# Designing a nanobody against a KTSC domain-containing protein

The target is a KTSC domain-containing protein from Cyanophyceae, the cyanobacteria, and the sequence used here may be one domain of it.

Target sequence: MWKRLNSLDKYSLDCLPIDDCREFELDPAFEEKTIALSLNFFEWQKLERETSNPTIGNALKDTIIRLNLSLTQEEWQEIANSTAIPAVRVALESEGIVAKRNGWICVDSSCIDAIAYIPSESILKIRFNSSLVYQYYRVAESTFLDFCDAPSKGRFFNQHIKDCYNYRCC

The site spans helical and loop residues from S142 to H160, along with the loop residues A99 and I105. The binder is a nanobody, a single antibody domain with three variable loops, CDR1 to CDR3.

Starting binder: QVQLVESGGGLVQPGGSLRLSCVASGFTFSYGSTNWFRQAPGKEREFVAGVLGYPGDLYYADSVKGRFTVSRDDAKNTVYLQMNSLKPEDTGVYYCKRRYSGEPVYLWGQGTQVTVSS

The two are predicted to dock like this:
Amino acid sequence: MWKRLNSLDKYSLDCLPIDDCREFELDPAFEEKTIALSLNFFEWQKLERETSNPTIGNALKDTIIRLNLSLTQEEWQEIANSTAIPAVRVALESEGIVAKRNGWICVDSSCIDAIAYIPSESILKIRFNSSLVYQYYRVAESTFLDFCDAPSKGRFFNQHIKDCYNYRCC
Amino acid sequence: QVQLVESGGGLVQPGGSLRLSCVASGFTFSYGSTNWFRQAPGKEREFVAGVLGYPGDLYYADSVKGRFTVSRDDAKNTVYLQMNSLKPEDTGVYYCKRRYSGEPVYLWGQGTQVTVSS
């Protein structure tokens, strides 16, 4: 139903802010059809649950109830640490509570210059000292965080990333 | 309140042993790696040993391989550094560093002094 429309590529674009190293150009020949829906809160929730379409999730941030929550900084951090919901993370990033994950993290390594992670797509990006950029697909966020934690980025890459995932050179 | 506290340091003769503890409070244990660092007088802080995620890999600096062992006790929210065959060059302040959230955001302990001398 929704998956028969060409809306899936729009979903990935909405999750990627403009950046020199992380920019993905949308194919201008890609065609979309816009349909307006007038649904109440519970109908939007049901639609999101039943379809699992990421474009619906992005669209719902404009139609979802906005709550004014008064939480301590510790409570906000606990929310950031506990949720797998990408929209919650994006909101916390936009409010300055957590650092944006779509940026490159420069690392001190003999072979790796920087790493980045795109949570909504489960893509790990690695820029090597050669300036080549590789994208590794279906990498869990926990693996990226372990990568950030590793004292040797090169050893971690060789043991846990290299030859473990589909990838492309960009 | 969220904190890390190191303990177990002290004065020991060369060839001796010490076990350092890094106790975490105010957050869950299961999300973060724990890395040990040390700083000798007049030197930069350097990596010593660590354990990644659960049930994560172990990492050791070349200078301590075979002598130091990292272990975890999840019930006590504690990570240990067992230091055997200590040498004067192991002298310094030992710190634990841990990611305390689902973010690459890190917490440091206050440090514990280890002195190896005859």

Every structure and binding outcome here is computed, and none is measured. Numbering runs sequentially along each chain, without an antibody scheme. Each variant is compared with the template, meaning the best design so far.

## Y to T at position 100

Q: Would Y to T at position 100 make the binder hold the target any differently?

A: Yes, it is predicted to bind more strongly, and this variant becomes the template. The starting binder has no reliable placement on the target, whereas this one settles into a pose. Its T100, in CDR3, makes no lasting contact, so contacts alone don't explain the gain.

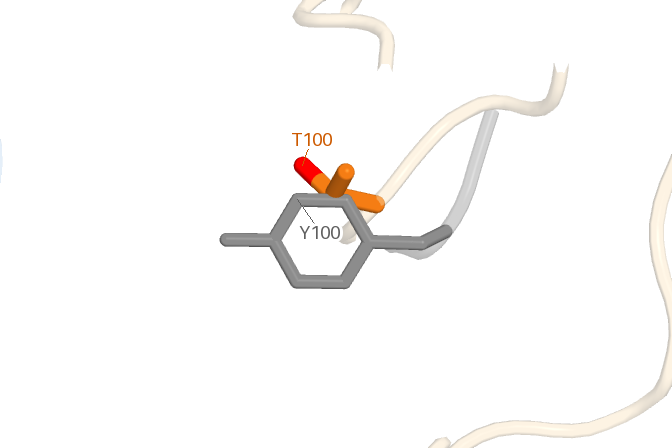
Y to T at position 100, old side chain (gray) overlaid on new (orange), with no target residue (blue in other close-ups) near enough to draw. Throughout, dashed lines are the polar contacts of just the one model drawn; the text counts only contacts that most of the models share.

## L to R at position 52, L to I at 58, R to S at 99

Q: Say we put R52, I58 and S99 into the binder. Gain, loss, or no real change?

A: A large predicted loss, so the template stays. In the template, L52 rests against target D149, A150 and F156, and L58 makes a backbone hydrogen bond to target R155. Binder R99 lies against target L145 and forms a salt bridge with D149. The variant cannot be placed reliably, and no single change can take the blame.

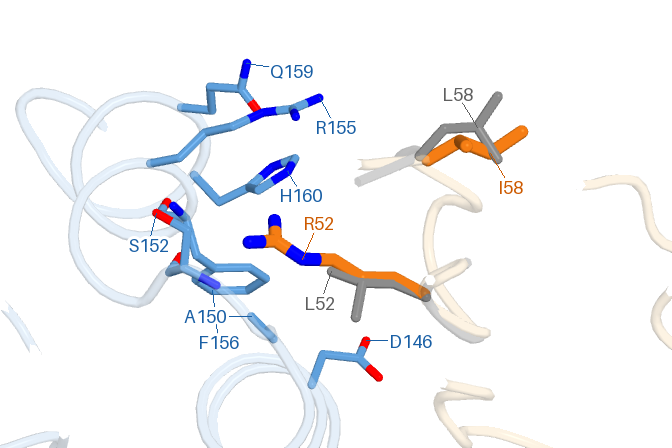
L to R at 52 and L to I at 58, laid onto the template's pose near target A150, R155 and F156.

## L to N at position 52

Q: Is binding gained or reduced with L to N at position 52?

A: Greatly reduced, the prediction says. Leucine's contacts with target D149, A150 and F156 give way to an uncertain pose. Asparagine is similar in size but polar, which suggests that this patch needs a hydrophobic partner.

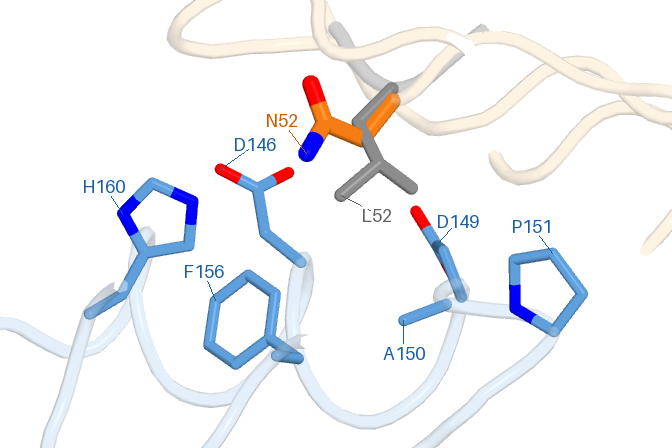
L to N at 52, laid onto the template's pose near target D149, A150 and F156.

## D to G at position 57, Y to W at 59, R to N at 99

Q: Should I worry that G57, W59 and N99 together might wreck binding?

A: Yes, binding is predicted to worsen sharply. The template's D57 hydrogen-bonds to target H160, its Y59 lies against target P151, S152 and R155, and its R99 pairs with target D149. The variant removes two charges, enlarges a ring and finds no dependable pose. Any of these changes could be responsible.

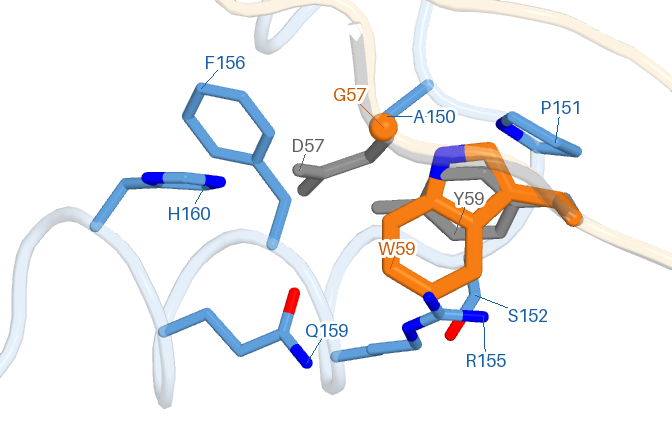
Y to W at 59 and D to G at 57, laid onto the template's pose near target P151, R155 and H160.

## Y to F at position 59

Q: Would Y to F at position 59 leave binding any different from the template's?

A: Yes, it is expected to be weaker. Phenylalanine keeps the ring that meets target P151, S152 and R155, yet the pose becomes uncertain. The missing hydroxyl seems to matter, although the tyrosine shows no hydrogen bond to the target that would explain why.

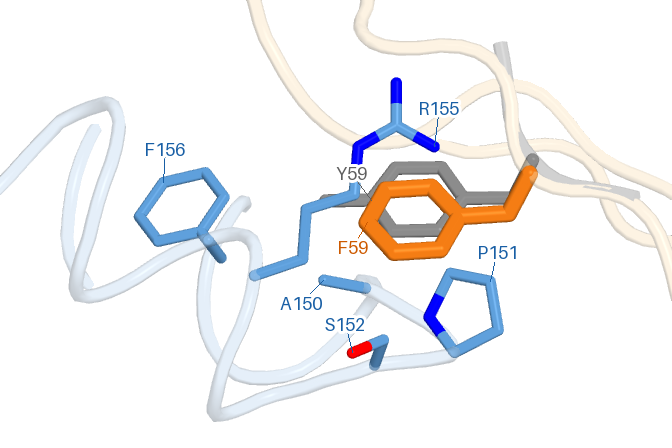
Y to F at 59, laid onto the template's pose near target P151, S152 and R155.

## S to H at position 33

Q: Say we change S to H at position 33. Gain, loss, or no real change?

A: A large loss in computed binding. The template's S33, in CDR1, sits against target D149 and hydrogen-bonds to it. With histidine, no clear pose emerges. Its ring can form hydrogen bonds too, but is probably too bulky here.

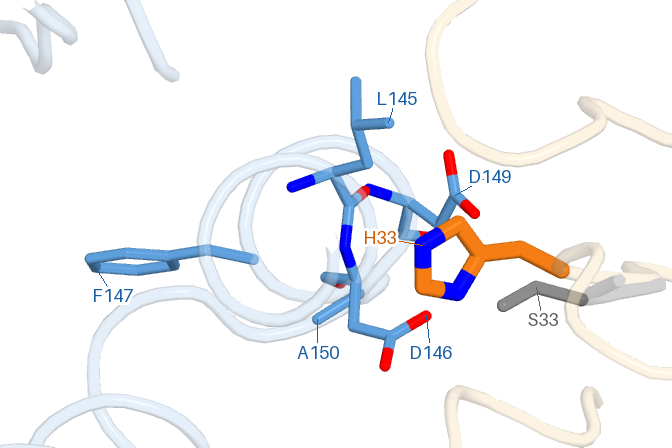
S to H at 33, laid onto the template's pose near target D146 and D149.

## S to K at position 33

Q: Is binding gained or reduced with S to K at position 33?

A: Predicted binding is much reduced. A positive charge might seem ideal beside target D149, but trading serine's hydrogen bond for it leaves the binder without a settled placement. Together with histidine, lysine suggests that a close fit matters more here than charge.

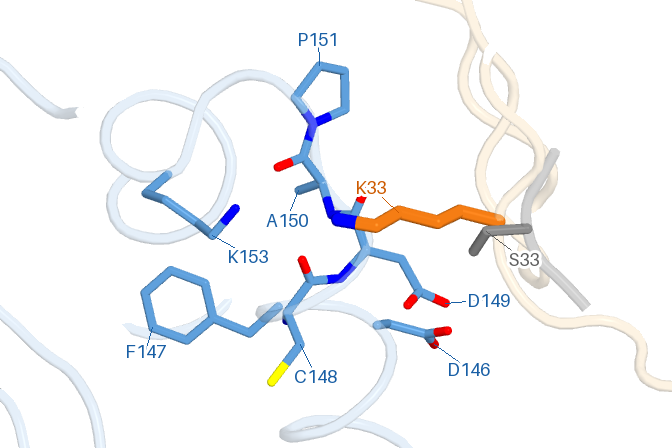
S to K at 33, laid onto the template's pose near target D146, D149 and K153.

## Y to G at position 31, G to E at 102, P to L at 104

Q: I'm worried that G31, E102 and L104 together might wreck binding. Should I be?

A: No, they are predicted to enhance it, and all three enter the template. In CDR3, P104 touches target I105 and C148, while its replacement L104 reaches A99, F144, L145 and C148, a largely hydrophobic patch. The pose shifts, and binder R99 gains a salt bridge with target D146.

The other changes sit at the margin. Binder Y31 has no stable contact, and G31 only grazes target D146 and D149. Binder G102 brushes target E141 and L145, and E102 just L145. Leucine's wider reach may explain the gain, but no variant isolates it.

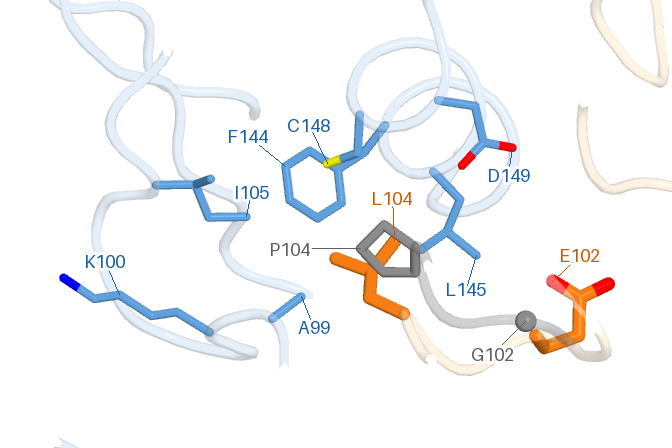
P to L at 104 and G to E at 102, with target A99, I105, F144, L145 and C148.

## Y to I at position 59

Q: Would Y to I at position 59 make the binder hold on any differently?

A: Yes, more weakly in the prediction. Tyrosine's fit against target P151, S152 and R155 gives way to a doubtful pose. Aromatic rings often stack well on proline and arginine, but phenylalanine also falls short, so the site may prefer ring and hydroxyl together.

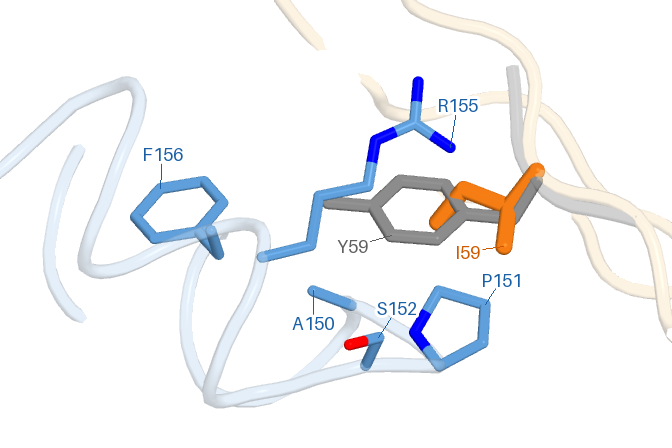
Y to I at 59, laid onto the template's pose near target P151, S152 and R155.

## P to S at position 55

Q: Say we change P to S at position 55. Gain, loss, or no real change?

A: A large predicted gain, and this variant becomes the template. In CDR2, P55 leans on target H160, whereas S55 hydrogen-bonds to target D146 through both backbone and side chain. Its neighbors join in: binder L52 now touches D146, G53 makes a backbone hydrogen bond to it, and Y54 meets target S142.

Serine offers a backbone NH and a hydroxyl, both absent from proline, which probably lets the loop gather around the acidic group. The gain comes despite the loss of binder R99's salt bridge to target D146, binder E103's to target R101, and binder L104's contact with target L145.

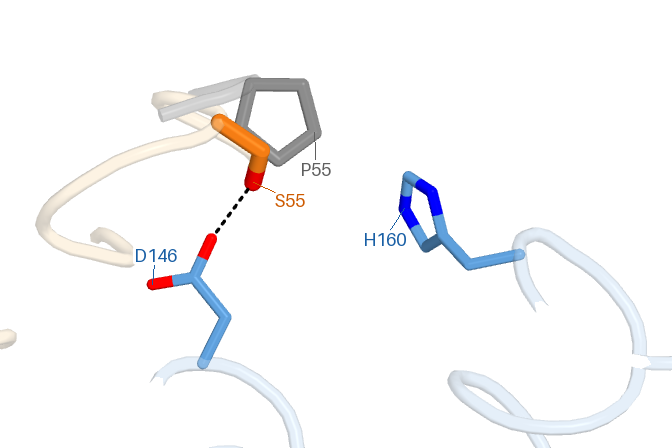
P to S at 55, with target D146 and H160.

## E to D at position 102

Q: Is binding gained or reduced with E to D at position 102?

A: Neither; predicted binding is about the same, and the template keeps E102. Both side chains rest on target L145, so glutamate's extra length appears unnecessary.

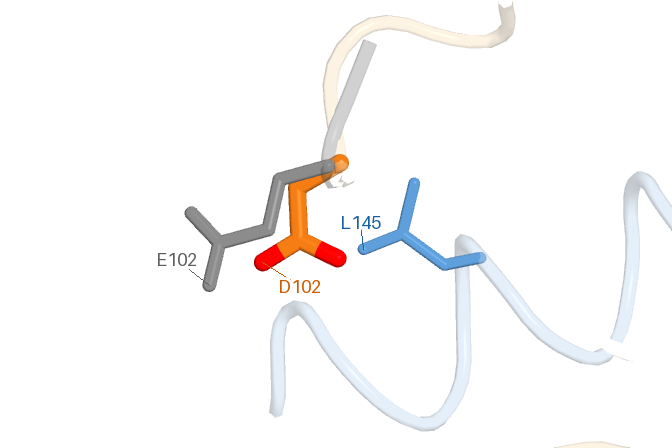
E to D at 102 beside target L145, with the template laid onto the new pose.

## R to I at position 99

Q: Should I worry that R to I at position 99 might wreck binding?

A: Yes, modelled binding is far worse. Binder R99 lies along target L145 and D149 and forms a salt bridge with the latter. With isoleucine, the binder has no trustworthy placement. Losing arginine's charge, its reach or both is the likely cause.

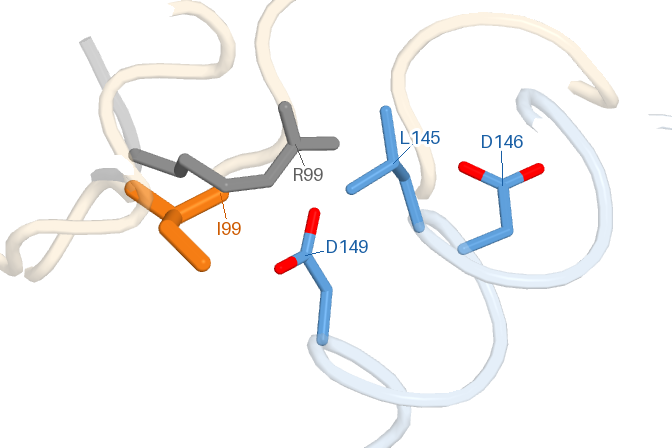
R to I at 99, laid onto the template's pose near target L145, D146 and D149.

## L to P at position 107

Q: Would L to P at position 107 leave binding any different?

A: Yes, it is predicted to be much weaker. Neither residue keeps a steady hold on the target, but the pose moves. Binder S33 loses its backbone hydrogen bond to target D149, and binder L104 leaves target I105 and C148, while binder D57 gains packing against target H160. Proline restricts the backbone and may distort the base of CDR3, disturbing contacts at a distance.

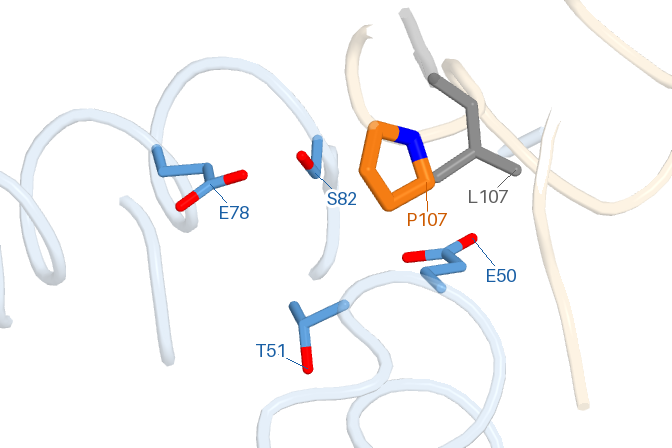
L to P at 107 with target E50, T51, E78 and S82, the template laid onto the new pose.

## L to I at position 104

Q: Say we change L to I at position 104. Gain, loss, or no real change?

A: No real change is predicted, so L104 stays. Isoleucine keeps the contacts with target I105 and C148 and drops the one with target A99, which seems dispensable.

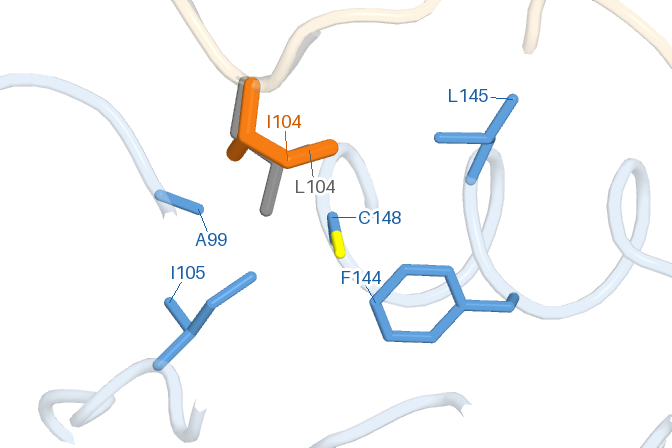
L to I at 104 near target A99, I105 and C148, with the template laid onto the new pose.

## G to R at position 31

Q: Is binding gained or reduced with G to R at position 31?

A: Neither; computed binding is essentially unchanged, and G31 stays. Glycine skims target D146 and D149, and arginine finds no lasting partner despite those nearby acids. Binder E103 regains its salt bridge with target R101, to no evident benefit.

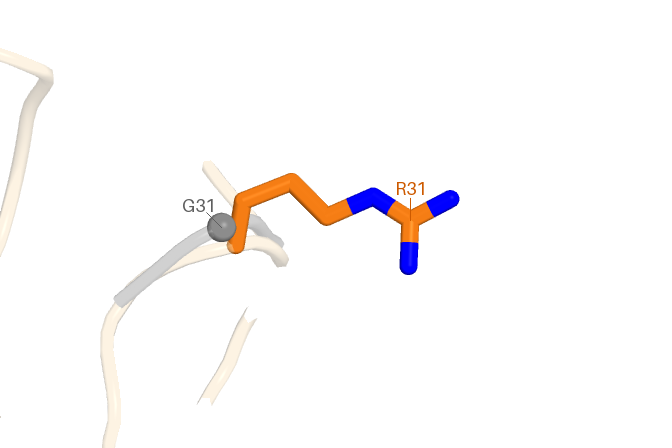
G to R at 31, with the template laid onto the new pose and no target residue near enough to draw.

## L to V at position 104

Q: I'm worried that L to V at position 104 might wreck binding. Should I be?

A: No, it seems to leave predicted binding alone, and the template keeps L104. Valine also gives up target A99 while holding I105 and C148, so a smaller hydrophobic side chain appears sufficient.

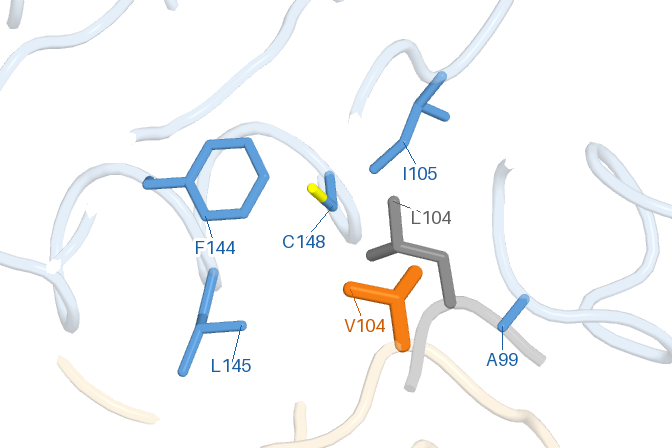
L to V at 104, with target A99, I105 and C148.

## G to A at position 32

Q: Would G to A at position 32 make the binder hold the target any differently?

A: No, essentially no differently in the prediction, so G32 stays. Both residues only brush target D149. Binder R99 loses its packing against that aspartate, but the added methyl group seems to be tolerated.

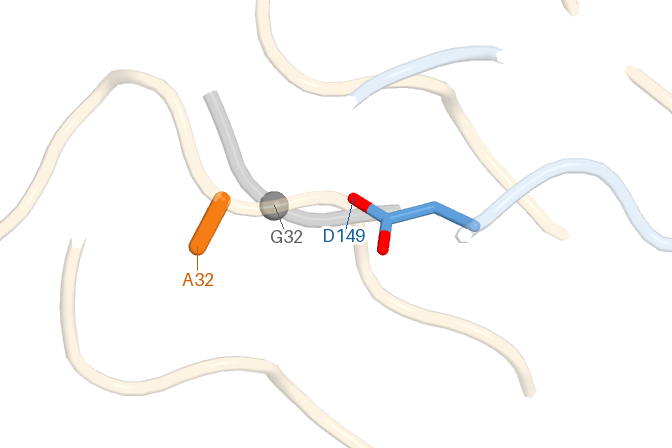
G to A at 32, with target D149.

## The best design and what the target wants

The best design is the template established by P to S at position 55. It also carries Y to G at 31, Y to T at 100, G to E at 102 and P to L at 104. It is predicted to bind far better than the starting binder, with a confidently modelled interface.

Final binder: QVQLVESGGGLVQPGGSLRLSCVASGFTFSGGSTNWFRQAPGKEREFVAGVLGYSGDLYYADSVKGRFTVSRDDAKNTVYLQMNSLKPEDTGVYYCKRRTSEELVYLWGQGTQVTVSS

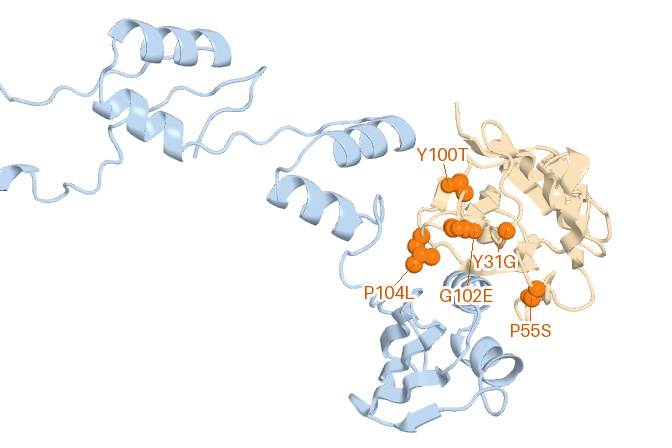
The final complex, with the target pale blue, the binder pale orange and the side chains that differ from the start as orange spheres.

The predictions favor a binder that surrounds two target aspartates with polar partners. Target D149 takes hydrogen bonds from binder S33 and Y106, another to its backbone from N35, and a salt bridge from R99. Target D146 takes backbone hydrogen bonds from binder G53, Y54 and S55, plus one from the S55 side chain. The preferred choices are a small serine at 33, serine over proline at 55, and a long, positive arginine at 99.

Around this center, the predictions favor hydrophobic leucine at binder position 52, against target A150 and F156, and tyrosine at 59, against target P151, S152 and R155. Binder F47 also meets target P151, while binder D57 and L58 hydrogen-bond to target H160 and R155, though none of these three is tested alone. There is more freedom at binder position 104, where leucine, isoleucine or valine covers target I105 and C148, and at 31, 32 and 102.

The changes to avoid, by these predictions, are bulk at 33, a polar residue at 52, replacement of Y59 or R99, and proline at 107, even though that position has no steady contact of its own.